# Nanobody mutations against a dinitrogenase iron-molybdenum cofactor biosynthesis domain-containing protein

Target sequence (possibly a single domain): MKRIALSTFNNRISSRLDSADEIQILTLKDKLVKKTETIRIIPSSPLDKIQQILELNPDVLICGGLTQLCDSKLKNSKINVIPWVKGNTEEVLKEFIEGRLSETELTSEKIN

Starting nanobody, numbered sequentially: QVQLVESGGGVVQTGDSLMLSCTVSGHTDYFWYMGWFRQTPRKQREFVAAITLLGNSKIYGNSVKGRFTVSRDNAKNMVYLRMNSLKPEDTAVYFCAVSGRVTTDETDESVYDYWGQGTQVTVSS

The two are predicted to dock like this:
Amino acid sequence: MKRIALSTFNNRISSRLDSADEIQILTLKDKLVKKTETIRIIPSSPLDKIQQILELNPDVLICGGLTQLCDSKLKNSKINVIPWVKGNTEEVLKEFIEGRLSETELTSEKIN
Amino acid sequence: QVQLVESGGGVVQTGDSLMLSCTVSGHTDYFWYMGWFRQTPRKQREFVAAITLLGNSKIYGNSVKGRFTVSRDNAKNMVYLRMNSLKPEDTAVYFCAVSGRVTTDETDESVYDYWGQGTQVTVSS
């Protein structure tokens, strides 16, 4: 089983991780959704928001833009972060489940 | 076994409203699509409506768009069809259906893995 977190705002992946107001967590087995839950992020500093995400302890985090500081904190937690993702939450989730987002992240890391 | 049970059908007058419910039991998985189809004795099964896992997308057949609303409650594992401004042409057996497949044409009945036995809706003139 794998827990997938998406940082969202108004049914879309939030353009910046520190601007997200919800985390959608899906528990997957293979390509099947076993559980869904929505976690509201308490309005707080960017680092406090990262700490809330760390406490959720997902296997994968799909998000928009993040700072080097936030990225560094997430990497220490062993969360697999797929950053710089845009679009509707369900469309992004479809791409991830079908393996297209995971493949894109591994080969297309943004340099700038 | 996955089981789907429709309820809420009945006989109503033109212009009335009805709400159909469908309970999905016998499993722990969430289905990507939950939807409604309808059948009259002389026609192929017609797509009515579908809703995606998180409710971000709702898809309607042309003949019901603007009059019907689909919704789902994942905590209760239910899907609903609120039918407003009913017409005699809406008379049919209504079936709920679910699909775990994340891709493709949600209006195509062949992509739905599990089906209910149907509930009759009759709209008198």

All structures and binding effects here are computed, and none is measured.

## 1. Y30R + T52H + T103N

What do these mutations do to the starting nanobody, the first working design?

Result: The mutant ranks far lower. Originally, binder Tyr30 lies along target residues Val33 to Thr36, Thr52 hydrogen-bonds to target Glu90, and Thr103 touches target Glu98. The mutant cannot be placed reliably, so its contacts are unknown.

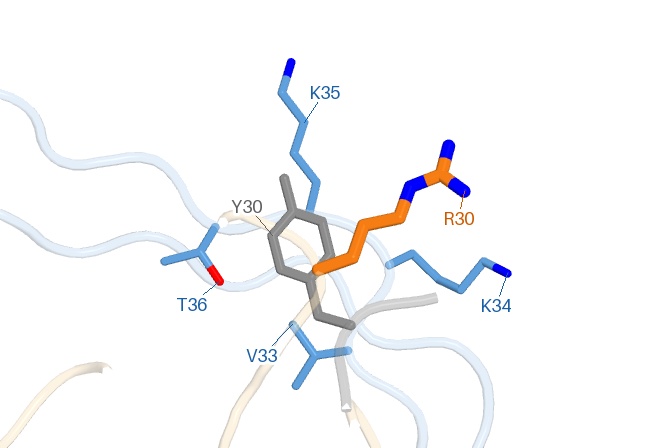
Y30R beside target Val33 to Thr36, with the old side chain gray, the new one orange and target residues blue. Dashes in these pictures mark polar contacts in a single prediction; the text goes by what most predictions agree on, which may be fewer bonds.

## 2. D29W + Y33D + T103N

What if an acid and an aromatic ring change places in CDR1, alongside T103N?

Result: The predicted effect is negative. Binder Asp29's salt bridge to target Lys34 is no longer possible, and Tyr33, which hydrogen-bonds to target Lys94, is replaced. No dependable pose shows which change matters.

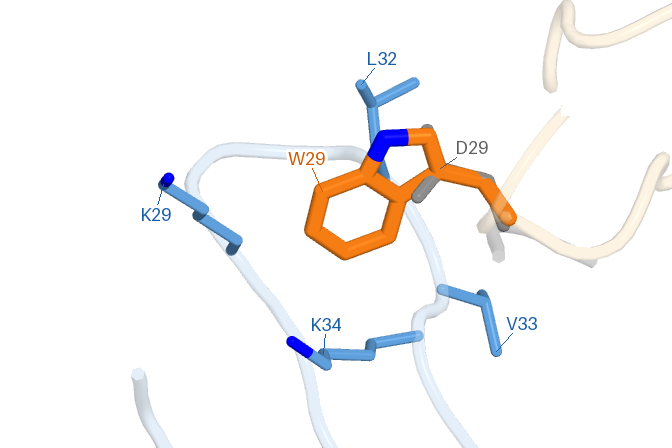
D29W near target Lys29, Leu32, Val33 and Lys34.

## 3. T52Y + L54H + T103Y

How do aromatic side chains fare in CDR2 and CDR3?

Result: They are predicted to impair binding severely. Binder Thr52 and the Leu54 backbone normally hydrogen-bond to target Glu90. Rings might crowd that acid, though the mutant's placement is uncertain.

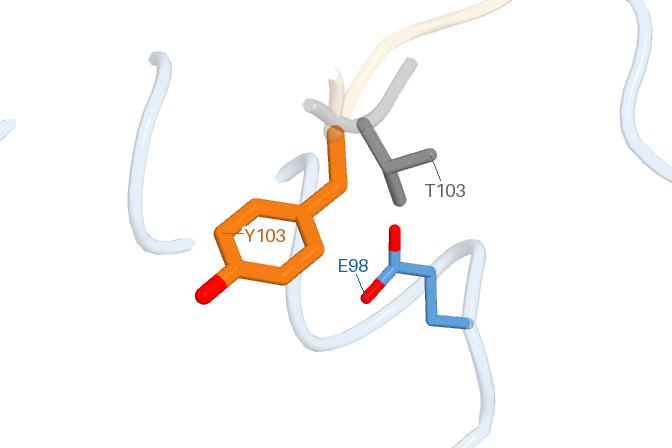
T103Y near target Glu98, with the mutant laid onto the earlier pose.

## 4. D29M + Y30D + L53H + G55N

What follows from changing CDR1 and CDR2 together?

Result: This set is computed to be highly unfavorable. It replaces the binder side chains covering the target's Val33 to Thr36 strand, along with Gly55, whose backbone bonds to target Glu90. No trustworthy complex emerges, and no single mutation can be blamed.

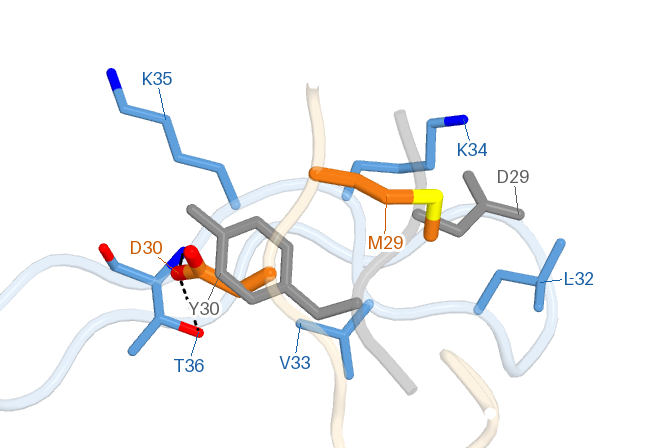
Y30D and D29M along target Leu32 to Thr36.

## 5. Y30Q + T52H + L54E

How does this polar combination compare?

Result: It ranks much lower. Binder Leu54 rests against target Glu90, so a glutamate there might be repelled, but the new pose is too uncertain to tell.

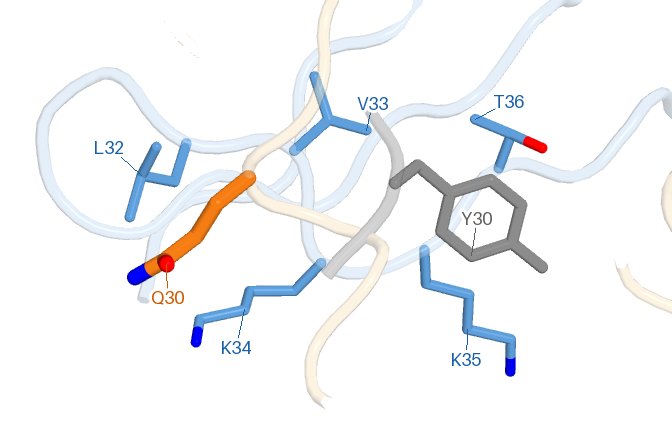
Y30Q overlaid on the earlier pose, beside target Leu32 to Thr36.

## 6. L53I + L54I + G55S

Do conservative mutations in CDR2 make a difference?

Result: The predicted effect is strongly negative, and the starting nanobody remains the working design. Binder Leu53 contacts target Val33 and Thr36, while the next two residues bond to target Glu90 through their backbone. Side chains branching closer to the backbone could distort this turn, although no reliable structure confirms it.

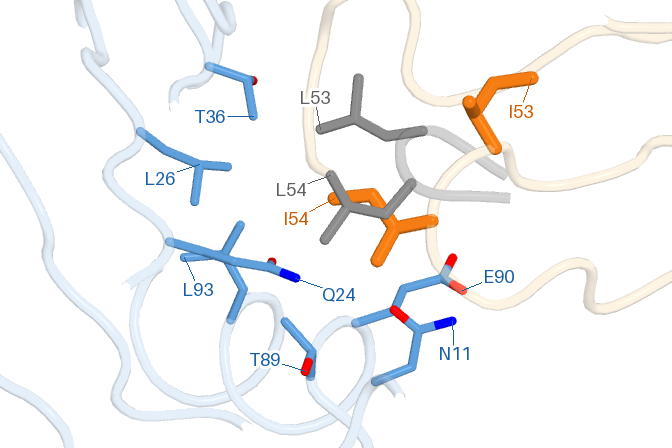
L54I and L53I among target Gln24, Leu26, Thr36 and Glu90.

## 7. G55N + G100L + V102I + T104R

What happens with larger side chains, mostly in CDR3?

Result: They are predicted to improve binding greatly, and this mutant becomes the working design. The pose shifts, and binder positions 100 and 104 gain steady contacts. Leu100 touches target Leu32 and pairs its backbone with target Val33. Arg104 forms salt bridges with target Glu91, Glu95 and Glu98, despite the target's nearby Lys94 and Arg100.

Binder Ile102 keeps valine's contact with target Lys94, adding target Leu28, Val33 and Ile97 and a backbone bond to target Lys31. Binder Asn55 keeps the backbone bond to target Glu90 and reaches target Asn11, while binder Tyr30 loses its backbone bond to target Val33. Charge pairing and hydrophobic packing plausibly both help, but no mutation is tested alone.

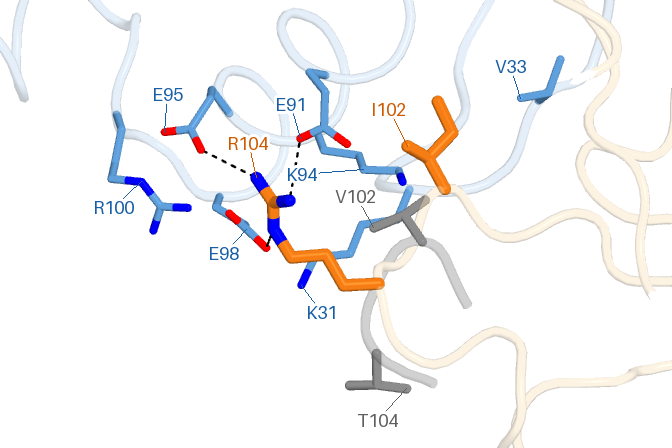
V102I and T104R with target Lys31, Val33, Glu91, Lys94, Glu95 and Glu98.

## 8. Y30L + Y33L + S57T

What if leucines replace two CDR1 tyrosines, and threonine replaces a CDR2 serine?

Result: The mutant ranks higher and is carried forward. Binder position 30 still touches target Lys35, position 57 still bonds to target Glu90, and position 33 loses a marginal contact with target Lys94. These contacts hardly explain the gain. It may arise elsewhere, as binder Asn55 now hydrogen-bonds to target Thr89 and binder Glu106 forms a salt bridge with target Lys94.

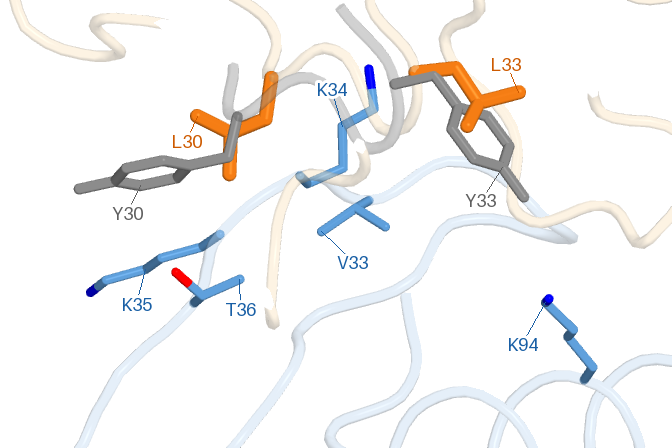
Y30L and Y33L near target Val33 to Thr36 and Lys94.

## 9. L53F + L100I + R104E + E106R

What comes of swapping two CDR3 charges while replacing two leucines?

Result: The combination is computed to be very unfavorable. In the working design, binder Leu53 and Leu100 only graze the target, whereas Arg104 and Glu106 form salt bridges. Reversal would probably set like charges face to face, though the mutant's pose is unresolved.

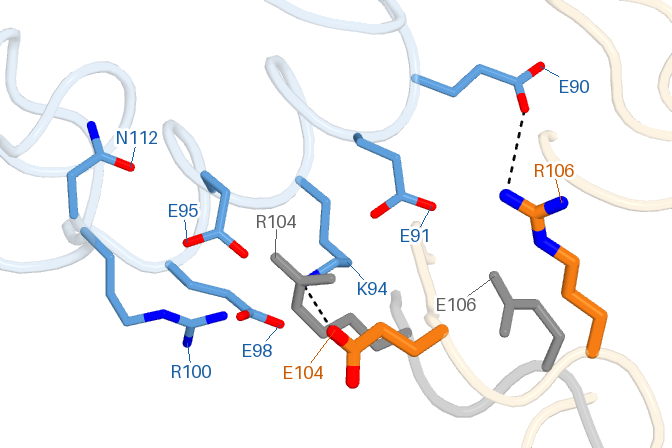
R104E and E106R near target Glu91, Lys94, Glu95 and Glu98.

## 10. L30E + T57H + I102D + R104N

How does a more acidic binder fare?

Result: It ranks far lower, with no reliable placement. Binder Asp102 would bring charge to the target's hydrophobic Leu28, Val33 and Ile97, and Asn104 cannot form arginine's salt bridges. Both are plausible costs, inseparable here from the other mutations.

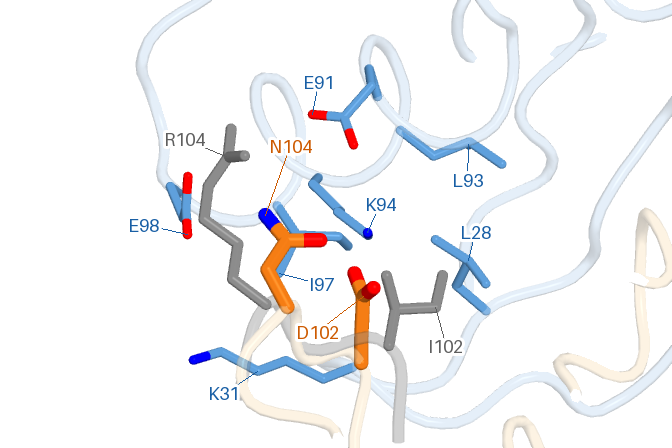
I102D and R104N laid onto the earlier pose, near target Leu28, Glu91, Ile97 and Glu98.

## 11. L30T + T52Y + N55A + N56D

What does reworking CDR2 do, together with L30T?

Result: A large loss of binding is predicted. Binder Thr52 and Asn55 normally hydrogen-bond to target Glu90 and Thr89, respectively. Tyrosine may be too bulky, alanine has no polar side chain, and binder Asp56 could repel target Glu90. The mutant's own contacts remain uncertain.

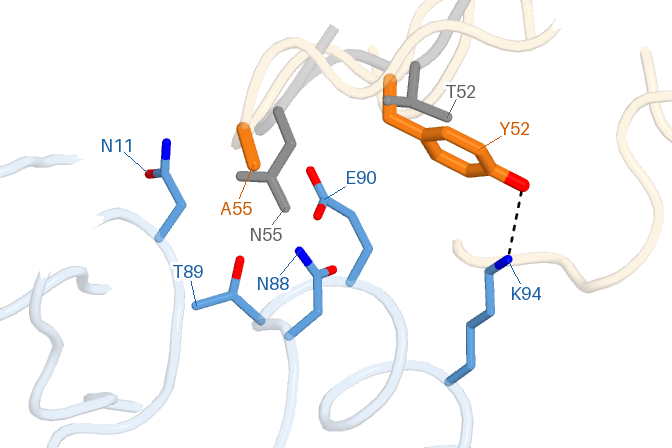
N55A and T52Y around target Asn11, Thr89 and Glu90.

## 12. T52Y + R101P + I102L

What if T52Y instead accompanies proline and leucine in CDR3?

Result: The predicted effect is sharply negative. Binder Arg101 touches target Lys31, and Ile102 pairs with that residue's backbone, an arrangement proline might disturb. No credible pose is available. Every mutant containing T52Y ranks far lower, but none isolates it.

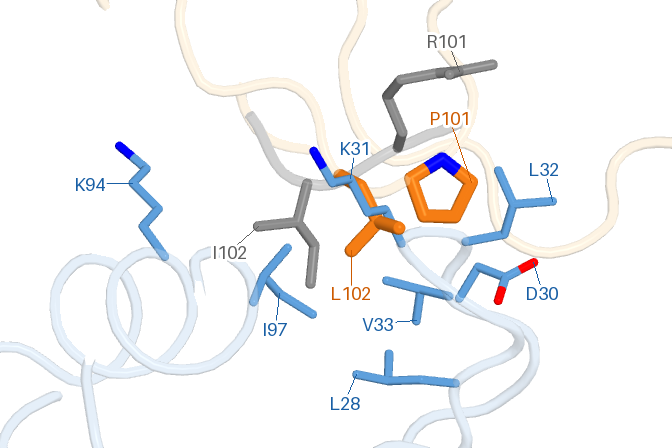
I102L and R101P superimposed on the earlier pose, near target Leu28, Lys31, Val33 and Ile97.

## 13. D29N + L54P + R104F

How do two neutralized charges and a CDR2 proline affect the design?

Result: They are predicted to impair binding greatly. Binder Phe104 still lies against target Lys94 and Glu98 but lacks arginine's salt bridges, suggesting that bulk alone is insufficient. Binder Asn29 holds target Lys34 by a hydrogen bond instead of a salt bridge. Binder position 54 moves from target Gln24 and Glu90 to Thr89 and Leu93, and binder Thr52 loses its bond to target Glu90.

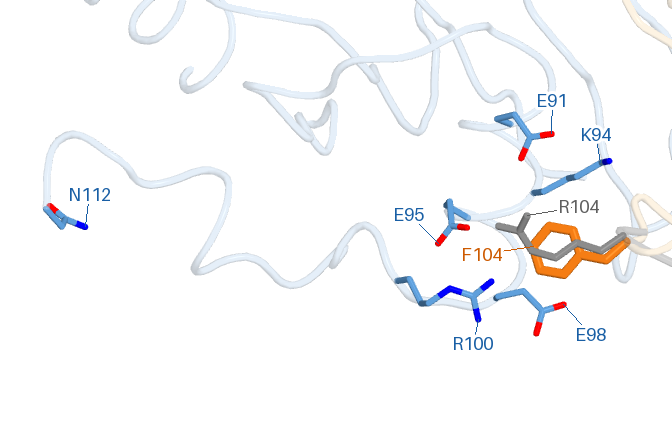
R104F beside target Glu91, Lys94, Glu95 and Glu98.

## 14. L30Y + N55D + I102V

What if two starting residues return, with an aspartate at position 55?

Result: The mutant ranks much lower, although binder Tyr30 regains broad contact with the target strand. Binder Val102 keeps the backbone bond and touches target Ile97, but loses target Leu28, Val33 and Lys94. Binder Asp55 puts negative charge beside target Glu90, which loses its bond to binder Thr57. Repulsion and thinner packing may both contribute.

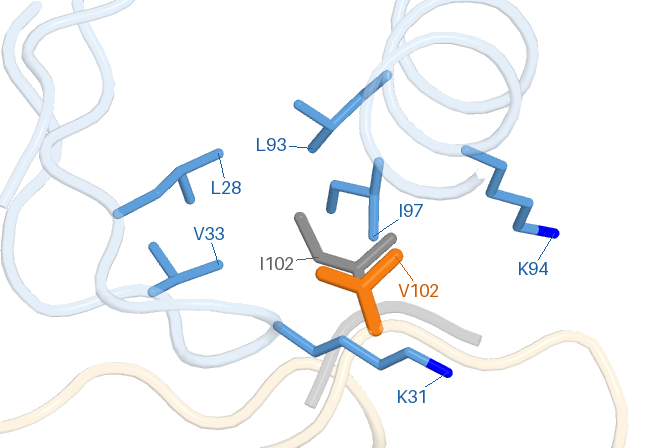
I102V among target Leu28, Val33, Lys94 and Ile97.

## 15. D29V + L30E + F31I

What is the effect of changing three consecutive CDR1 residues?

Result: The change is computed to be favorable, giving a new working design. Binder Val29 gives up the salt bridge but contacts target Leu32 and Lys34. Binder Glu30 leaves target Lys35 for Val33, where it forms a backbone-to-backbone hydrogen bond. Binder position 31 makes no lasting contact before or after. A closer fit along the strand may outweigh the lost charge pair.

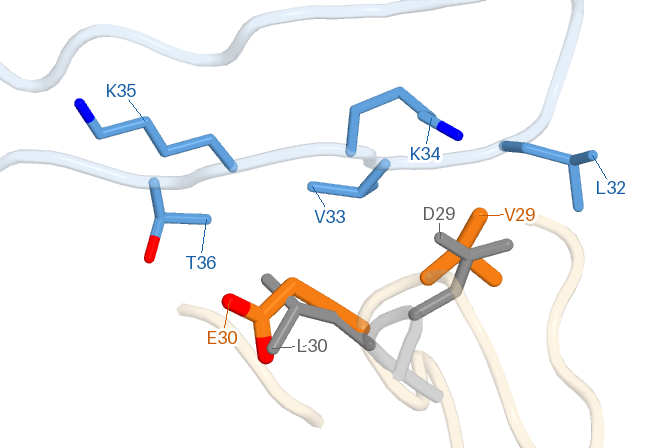
L30E and D29V along target Leu32 to Thr36.

## 16. I102T + T103V + R104T + E106K

How does the design respond to mutations confined to CDR3?

Result: It ranks far lower, and the pose shifts. Binder Thr102 leaves the hydrophobic patch for target Glu90, while binder positions 103, 104 and 106 lose contact with the target. Losing both the packing and the salt bridges probably unseats this loop.

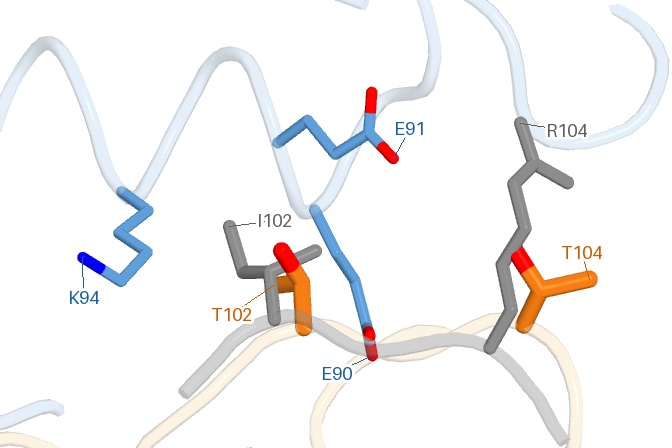
I102T and R104T near target Glu90, Glu91 and Lys94, with the old binder laid onto the new pose.

## What the predictions favor

The best design is mutant 15, which combines the mutations from mutants 7, 8 and 15. It ranks far higher than the start and has a confidently predicted interface.

Final sequence: QVQLVESGGGVVQTGDSLMLSCTVSGHTVEIWLMGWFRQTPRKQREFVAAITLLNNTKIYGNSVKGRFTVSRDNAKNMVYLRMNSLKPEDTAVYFCAVSLRITRDETDESVYDYWGQGTQVTVSS

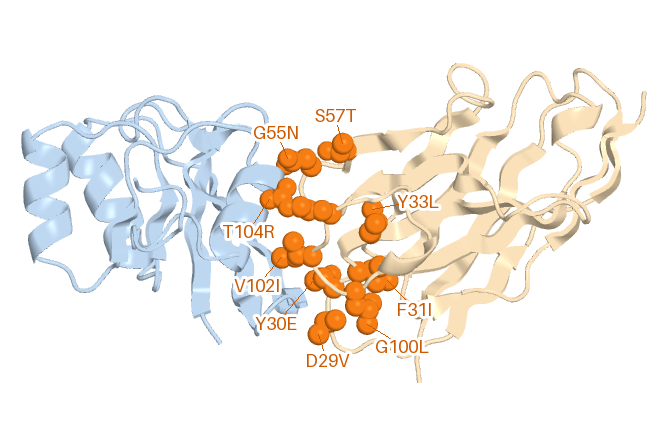
The final complex, with the target pale blue, the binder pale orange and side chains that differ from the start as orange spheres.

Because mutations come in groups, individual preferences are inferences. In CDR3, the predictions favor a hydrophobic Ile102 against target Val33, Leu93 and Ile97, a positive Arg104 facing target Glu91, Glu95 and Glu98, and a negative Glu106 beside target Lys94.

In CDR2, they favor compact, neutral, polar residues (Thr52, Asn55 and Thr57) around target Glu90, with Leu53 and Leu54 providing packing. In CDR1, binder Trp32 covers target Val33, Glu90 and Leu93, while binder Val29 and the Glu30 backbone follow the target strand. Neither a salt bridge at 29 nor a ring at 30 appears essential.

The predictions disfavor combinations that put rings at binder position 52, acids near target Glu90, or smaller or polar residues at 102, and those that remove the positive charge at 104.